A tryptophan, the only one in the target chain, sat among aliphatic side chains and a tyrosine at the binding site of FliS, a flagellar secretion chaperone from Paenibacillaceae. Its partner was a three-helix minibinder of 77 residues.

Target sequence: MIKSPYQKYQQAQAQTASKPKLLIMLYDGAIRFVKAGIEGIEEKDYQKANNNLCKAQAIVHELISSLNFDFPIAHELIVIYEYMLHSLIEANIKKNVTLAEEVLVHLADLRETWVEASRMPEAASGV

Starting binder: MSPREIRFLRIAAPILERLARVARRVEENGDPEKSERLREFKEELEEALEIIRDGRDDPEKIEEVFELVERLIRAQL

In silico complex, binder last:
């Protein structure tokens, strides 16, 4: 697998124990883009909606790319992310605020999950 | 149960609760063909939560919770 520039950046940050911070920044970005996309739909500014919802999709793809498939449980996480991608695509096609808001709920819950998980030093370090 | 184990389980509970909630919502609203995998995941998360909430010092069950949380962390973090 060819590593993206983001994956190379992650490796450098892992040497400084910054990987959880970078992951959480991705979630924060996705949440901002989904919120801006919802604003676009509500304003009937469909260029704004499309641009922001597509950026949110790109971040979810990055979240999938960050998974470690050496651990089979990553396959369950990818199912969740793929559902979120489908919901974002459908929200944008149908201009459906409810579908986009459902993704916000999932993003918020997952973000807090990883924030709490990052506070388990012995488990996070793996040693 | 050691103080370290108690501290770990206290942090693990909200992790597992949030993930179980997400898995349940996706299972209920998502692709039926993938529902079996999500159902199994949800059940594993809920079983771990029951172990924590039960509070009994069962070393085998507590180890199952540690292993589940470790796998989650290693898969995403």
């Amino acid at each position: 697998m060819i590593k993206s520039p983001y994956q190379k950046y992650q490796q450098a940050q892992a040497q400084t124990a910054s990987k959880p911070k970078l992951l959480i920044m991705l979630y924060d970005g996705a949440i901002r883009f989904v919120k801006a996309g919802i604003e676009g739909i509500e304003e009937k500014d469909y260029q704004k909606a499309n641009n922001n919802l597509c950026k949110a999709q790109a971040i979810v793809h990055e979240l999938i790319s960050s998974l470690n498939f050496d651990f089979p449980i990553a396959h369950e996480l990818i199912v969740i992310y793929e559902y979120m991608l489908h919901s974002l695509i459908e929200a944008n096609i149908k201009k459906n605020v409810t579908l986009a808001e459902e993704v916000l709920v999932h993003l918020a819950d997952l973000r807090e999950t990883w924030v709490e998980a990052s506070r388990m030093p012995e488990a996070a370090s793996g040693v | 149960m050691s103080p370290r184990e108690i501290r770990f389980l206290r942090i693990a509970a909200p992790i597992l609760e949030r993930l179980a909630r997400v898995a349940r919502r996706v299972e209920e609203n998502g692709d039926p063909e993938k529902s079996e995998r999500l159902r199994e995941f949800k059940e594993e998360l809920e079983e771990a939560l029951e172990i924590i909430r039960d509070g009994r010092d069962d070393p085998e069950k507590i180890e199952e919770v540690f292993e589940l949380v470790e796998r989650l962390i290693r898969a995403q973090l």

All structures and outcomes described here were computed, not measured.

The binder's first helix lay along the target from H106 to M120, and its second crossed target E76, V79 and I80. At the binder's C-terminus, Q76 and L77 met the tryptophan, W114. Each mutant was made from, and compared with, the current lead, the best design up to that point.

## Mutant 1: L38R, V69E

Predicted binding deteriorated sharply after L38R and V69E, and both were discarded. Binder R38 kept contact with target V79 but not I80, E69 placed a carboxylate against target M120, and binder K34 lost its salt bridge to target E82. Pressing charges against nonpolar side chains probably carried a desolvation cost.

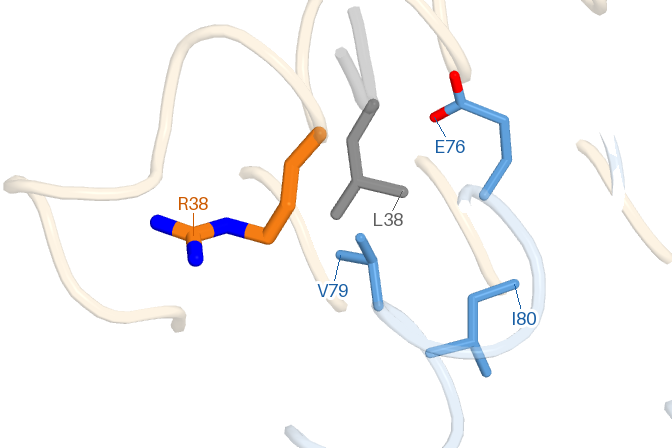
Binder L38R near target E76, V79 and I80, with the old side chain gray, the new one orange and target residues blue. Only one of the repeated predictions is pictured each time, with dashes for its possible hydrogen bonds; the text counts only contacts that most of the models share.

## Mutant 2: F8I, V69A

The F8I, V69A mutant was predicted to bind far worse, so the starting design remained the lead. Binder I8 still rested on target M120, but A69 scarcely reached it. Thinner hydrophobic cover for the methionine was a plausible cause, with either change or both responsible.

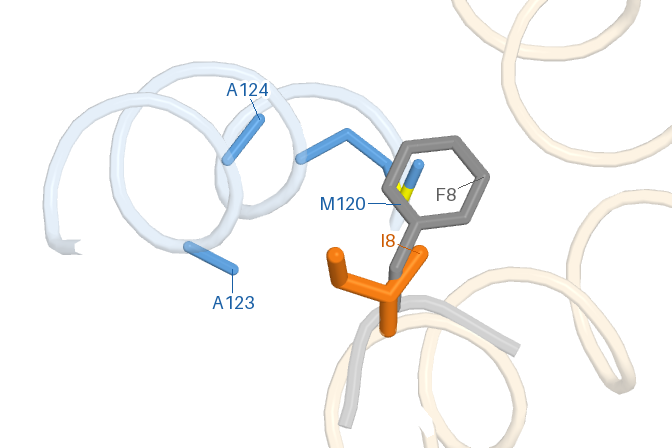
Binder F8I beside target M120, A123 and A124.

## Mutant 3: P14A, L38A

For P14A with L38A, modelled binding was stronger than that of the current lead, and both changes were carried forward. Binder A14 only grazed target E116, and A38 gave up target V79 and I80, while binder I11 and I15 gained contact with target E116 and T113, respectively. Removing a proline may have regularized the first helix, although that change was never tested alone.

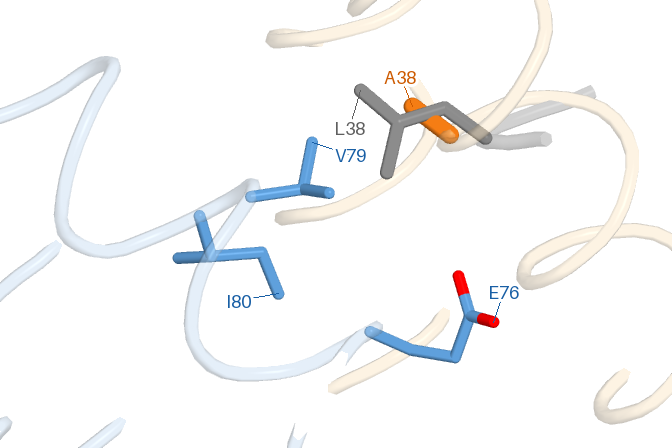
Binder L38A with target E76, V79 and I80.

## Mutant 4: R4K, L72N, R74V

With R4K, L72N and R74V in place, predicted binding fell, and the lead was retained. Binder position 4 lost a marginal contact with target G126, and position 74 traded target F71 for M120. Binder N72 still met target I73, but an amide presumably suited that hydrocarbon surface less than leucine had.

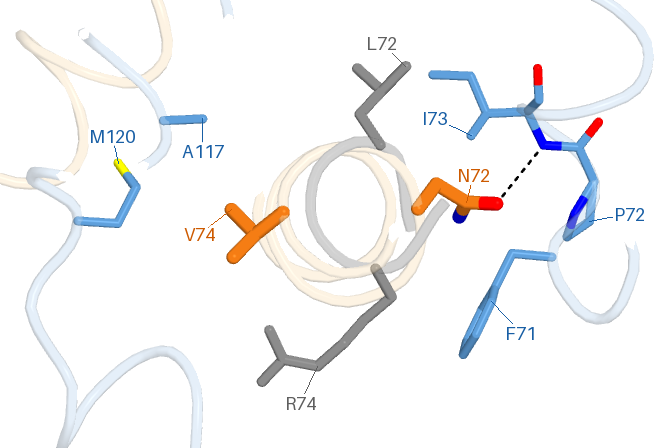
Binder R74V and L72N near target F71, I73 and M120, with the old binder laid onto the new pose.

## Mutant 5: I11V, N29I, R37Y

The I11V, N29I, R37Y mutant performed far worse than the current lead in the prediction and was dropped. Binder V11 and I29 kept their partners. Y37 stayed on target V79 but lacked the arginine's salt bridge to target E76 and hydrogen bond to the H75 backbone. Binder L77 also lost its backbone hydrogen bond to target K19, so the damage may have had several sources.

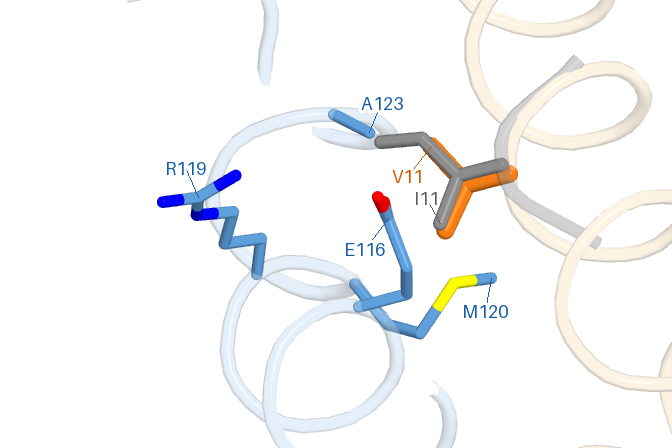
Binder I11V among target E116, R119, M120 and A123.

## Mutant 6: F8H, V26Y, Q76F

Computed binding deteriorated greatly after F8H, V26Y and Q76F, and none was kept. Binder F76 still lay against target W114, but its ring could not reproduce the glutamine's hydrogen bonds to target S66 and Y81, a likely penalty. Binder H8 also drew away from target M120, and Y26 exchanged target I80 for V79.

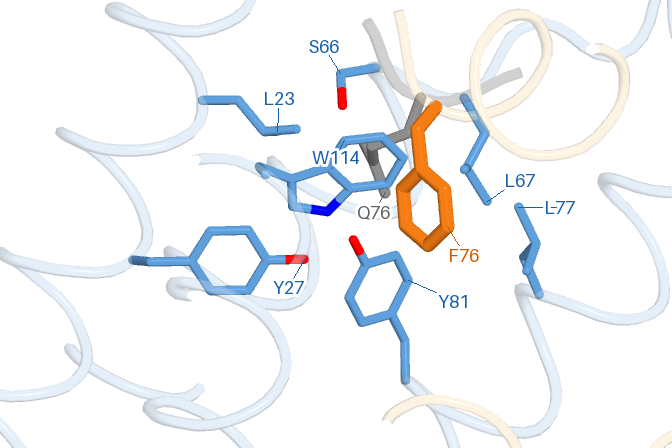
Binder Q76F amid target S66, L67, Y81 and W114.

## Mutant 7: R37K, R74F, Q76L

The mutant bearing R37K, R74F and Q76L was expected to bind much worse and was set aside. Binder L76 retained target L23 and W114 but lost L67 and the hydrogen bonds to S66 and Y81. Binder K37 forfeited the arginine's polar contacts, while F74 added target A12. Extra nonpolar surface apparently could not replace well-matched polar groups.

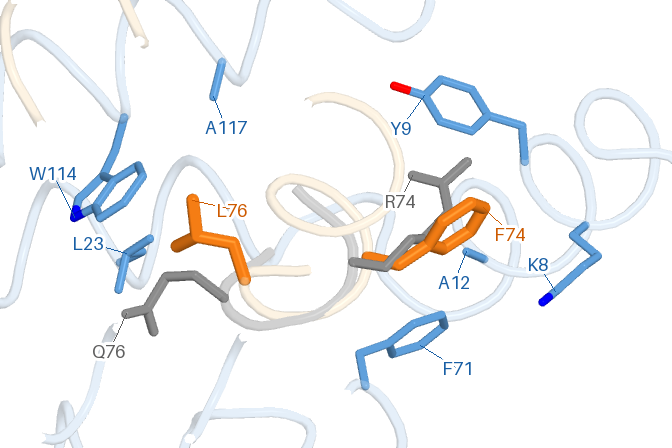
Binder Q76L and R74F with target A12, L23, F71 and W114.

## Mutant 8: L72R, L77F

For L72R with L77F, predicted binding was far weaker than that of the current lead, which stood. Binder F77 preserved the leucine's contacts, although neighbouring Q76 lost target L67. Binder R72 brought a charge against target I73. That mismatch, or crowding by the larger terminal residue, could have accounted for the decline.

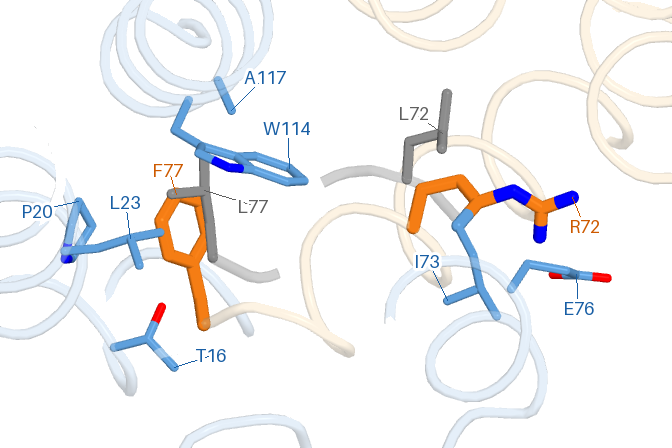
Binder L77F and L72R near target P20, L23, I73 and W114.

## Mutant 9: V22H, L77E

With V22H and L77E in place, modelled binding fell, and neither was adopted. Binder H22 added hydrogen bonds to target H106 and D109, but E77 abandoned target P20, L23, W114 and A117. A carboxylate was ill suited to that nonpolar patch, and its withdrawal probably outweighed any gain.

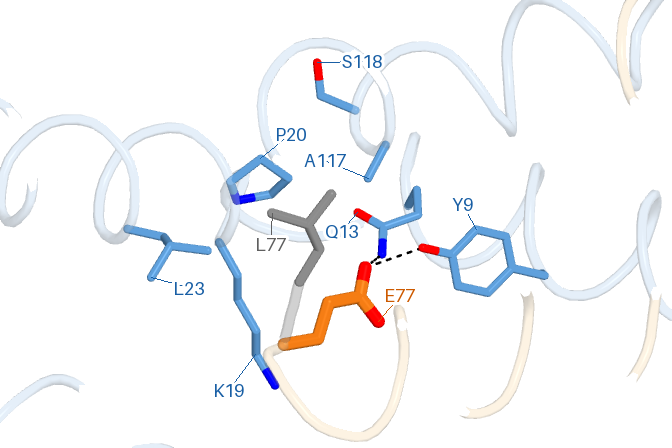
Binder L77E with target K19, P20, L23 and A117.

## Mutant 10: R25L, R37Y

Against the target, the R25L, R37Y mutant was predicted to perform far worse than the current lead, and it was rejected. Binder L25 stayed on target H106, whereas Y37 lost the polar links to target H75 and E76 and merely brushed V79. Binder V26 also left target I80, suggesting that the ring disturbed nearby packing.

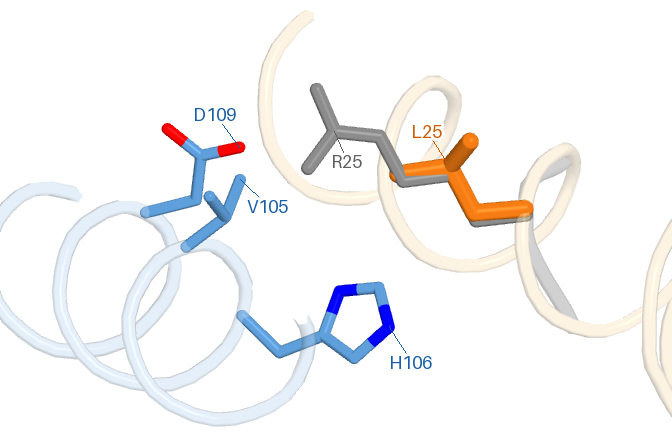
Binder R25L beside target V105, H106 and D109.

## Mutant 11: R18G, K34T, I73V

Predicted binding improved after R18G, K34T and I73V, and this mutant became the lead. Binder G18 surrendered a salt bridge to target D109, T34 retreated from target V79, E82 and Y83, and V73 only skimmed target W114 and A117. Binder I11 gained target R119 and V22 gained target H106, but with so much contact lost, the structure offered no clear explanation.

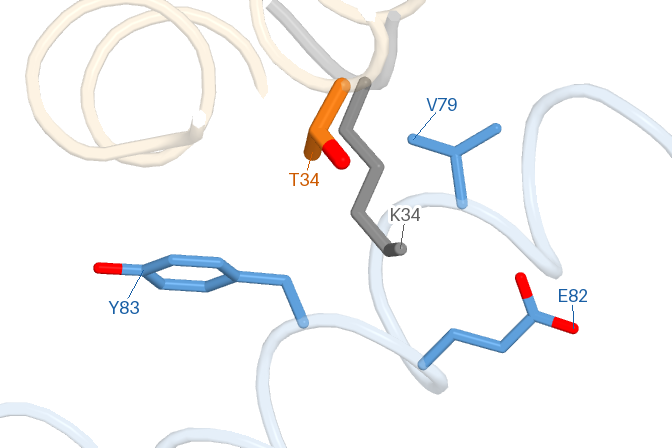
Binder K34T facing target V79, E82 and Y83.

## Mutant 12: F8L, R37I, L77Y

The F8L, R37I, L77Y mutant was computed to bind worse and was not retained. Binder L8 reached additional target residues, and Y77 hydrogen-bonded to the target backbone at W114 and S118. However, binder I37 lost the bond to target H75, V26 lost target I80, and Q76 lost target L67. The new contacts may have come at the expense of better ones.

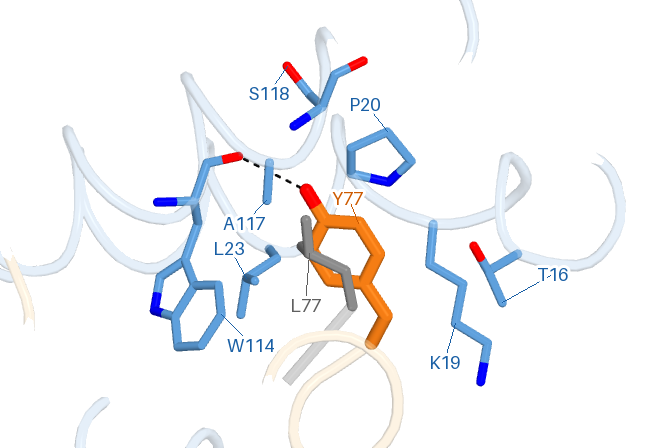
Binder L77Y among target P20, L23, W114 and S118.

## Mutant 13: V73F, Q76I

For V73F with Q76I, expected binding was much weaker than that of the current lead, and both were discarded. Binder F73 gained packing against target Y9 and A117. I76 kept target W114 and made a backbone hydrogen bond to target K19, but the side-chain bonds to target S66 and Y81 vanished, again implicating the missing amide.

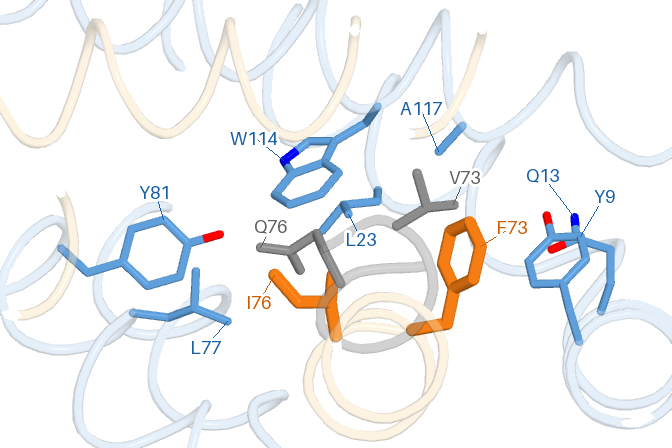
Binder Q76I and V73F with target Y9, Y81, W114 and A117.

## Mutant 14: A12V, R37Q

With A12V and R37Q in place, predicted binding stayed about level, leaving the lead unchanged. Binder V12 made no lasting contact, and Q37 kept target V79 while losing the hydrogen bond to target H75. That bond seemed dispensable, unless new contacts from binder E5 and F8 to the target's N-terminal region compensated.

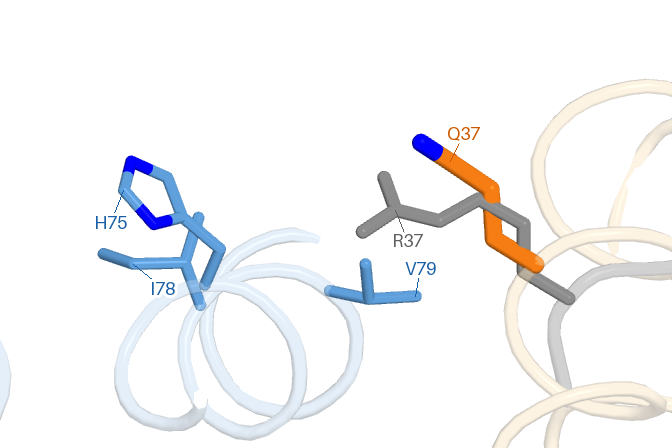
Binder R37Q near target H75, I78 and V79.

## Mutant 15: I11N, V26Q, F41R

The I11N, V26Q, F41R mutant performed far worse than the current lead in the prediction and was abandoned. No reliable bound arrangement emerged, so new contacts could not be assigned. In the lead, I11 had covered target R119 and M120, V26 target I80 and Y83, and F41 target I73, E76, L77 and I80. Making all three polar probably removed too much hydrophobic surface.

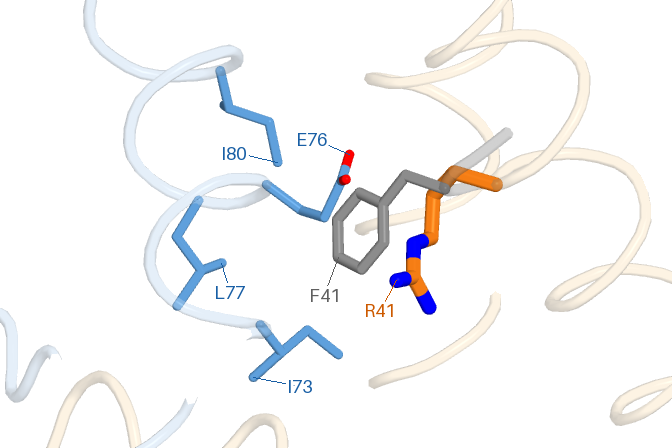
Binder F41R with target I73, E76, L77 and I80.

## Mutant 16: R21Y, R71W, L72W

Modelled binding deteriorated steeply after R21Y, R71W and L72W, and the lead stood. Binder W71 added target P72, and W72 spread from target I73 to L77, T113, W114 and A117. Yet binder Y21 lost the salt bridge to target D109, and Q76 lost target L67. The added bulk may have strained the fit.

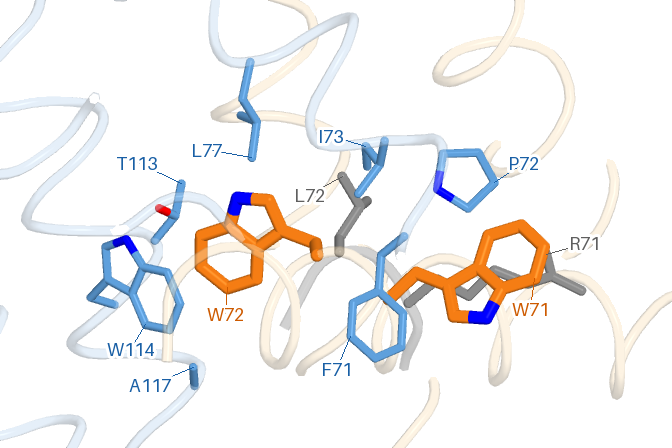
Binder L72W and R71W against target F71, P72, I73 and W114.

## Mutant 17: R37W, R71Y, L77W

The R37W, R71Y, L77W mutant was predicted to bind far worse and was not kept. Binder W37 gained target E76 and I80, Y71 remained on target F71, and W77 exchanged target L23 for S118 while adding a backbone bond to K19. Binder V26 lost target I80, and F41 lost target I73 and L77, suggesting that the large rings displaced established packing.

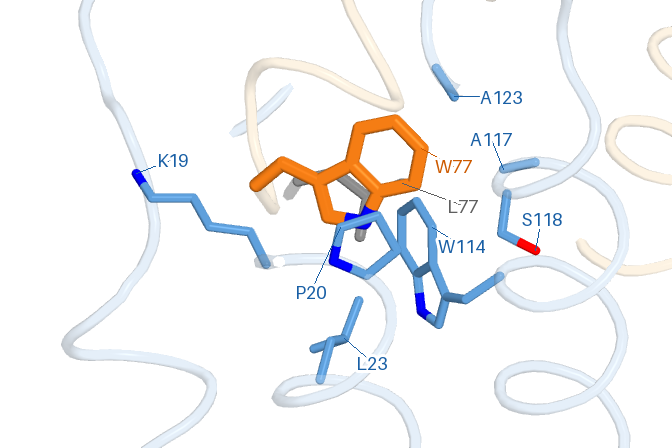
Binder L77W near target K19, P20, L23, A117 and S118.

## What the predictions favored

The best design was mutant 11, which carried P14A, R18G, K34T, L38A and I73V. It was predicted to bind better than the starting design, with a confidently modelled interface.

Final binder: MSPREIRFLRIAAAILEGLARVARRVEENGDPETSERAREFKEELEEALEIIRDGRDDPEKIEEVFELVERLVRAQL

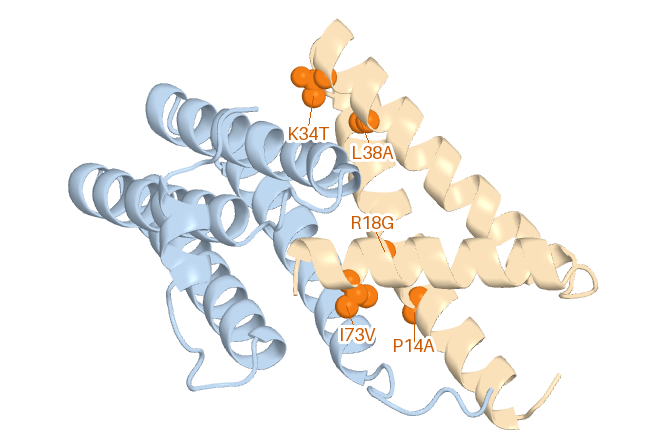
The final complex, with the target pale blue, the binder pale orange and side chains that differ from the start as orange spheres.

Because every mutant combined changes, preferences at single positions remained inferences. The predictions favored glutamine at binder position 76, where it could lie against target W114 while hydrogen-bonding to S66 and Y81. Beside it, they favored leucine at position 77 against target P20, L23 and A117.

The remaining interface was largely hydrophobic: binder F8 and I11 on target M120, I15 on target A117, V22, V26 and F41 around target I80, and L72 on target I73. Valine was also preferred at binder position 69. Binder R21 and R25 supplied salt bridges to target D109, and position 37 accepted arginine or glutamine.

Small side chains sufficed at binder positions 14, 18, 34, 38 and 73. The predictions disfavored nonpolar replacements for Q76, charged or polar groups on the hydrophobic patches, and aromatic bulk at positions 37, 72 and 77, even when it added contacts.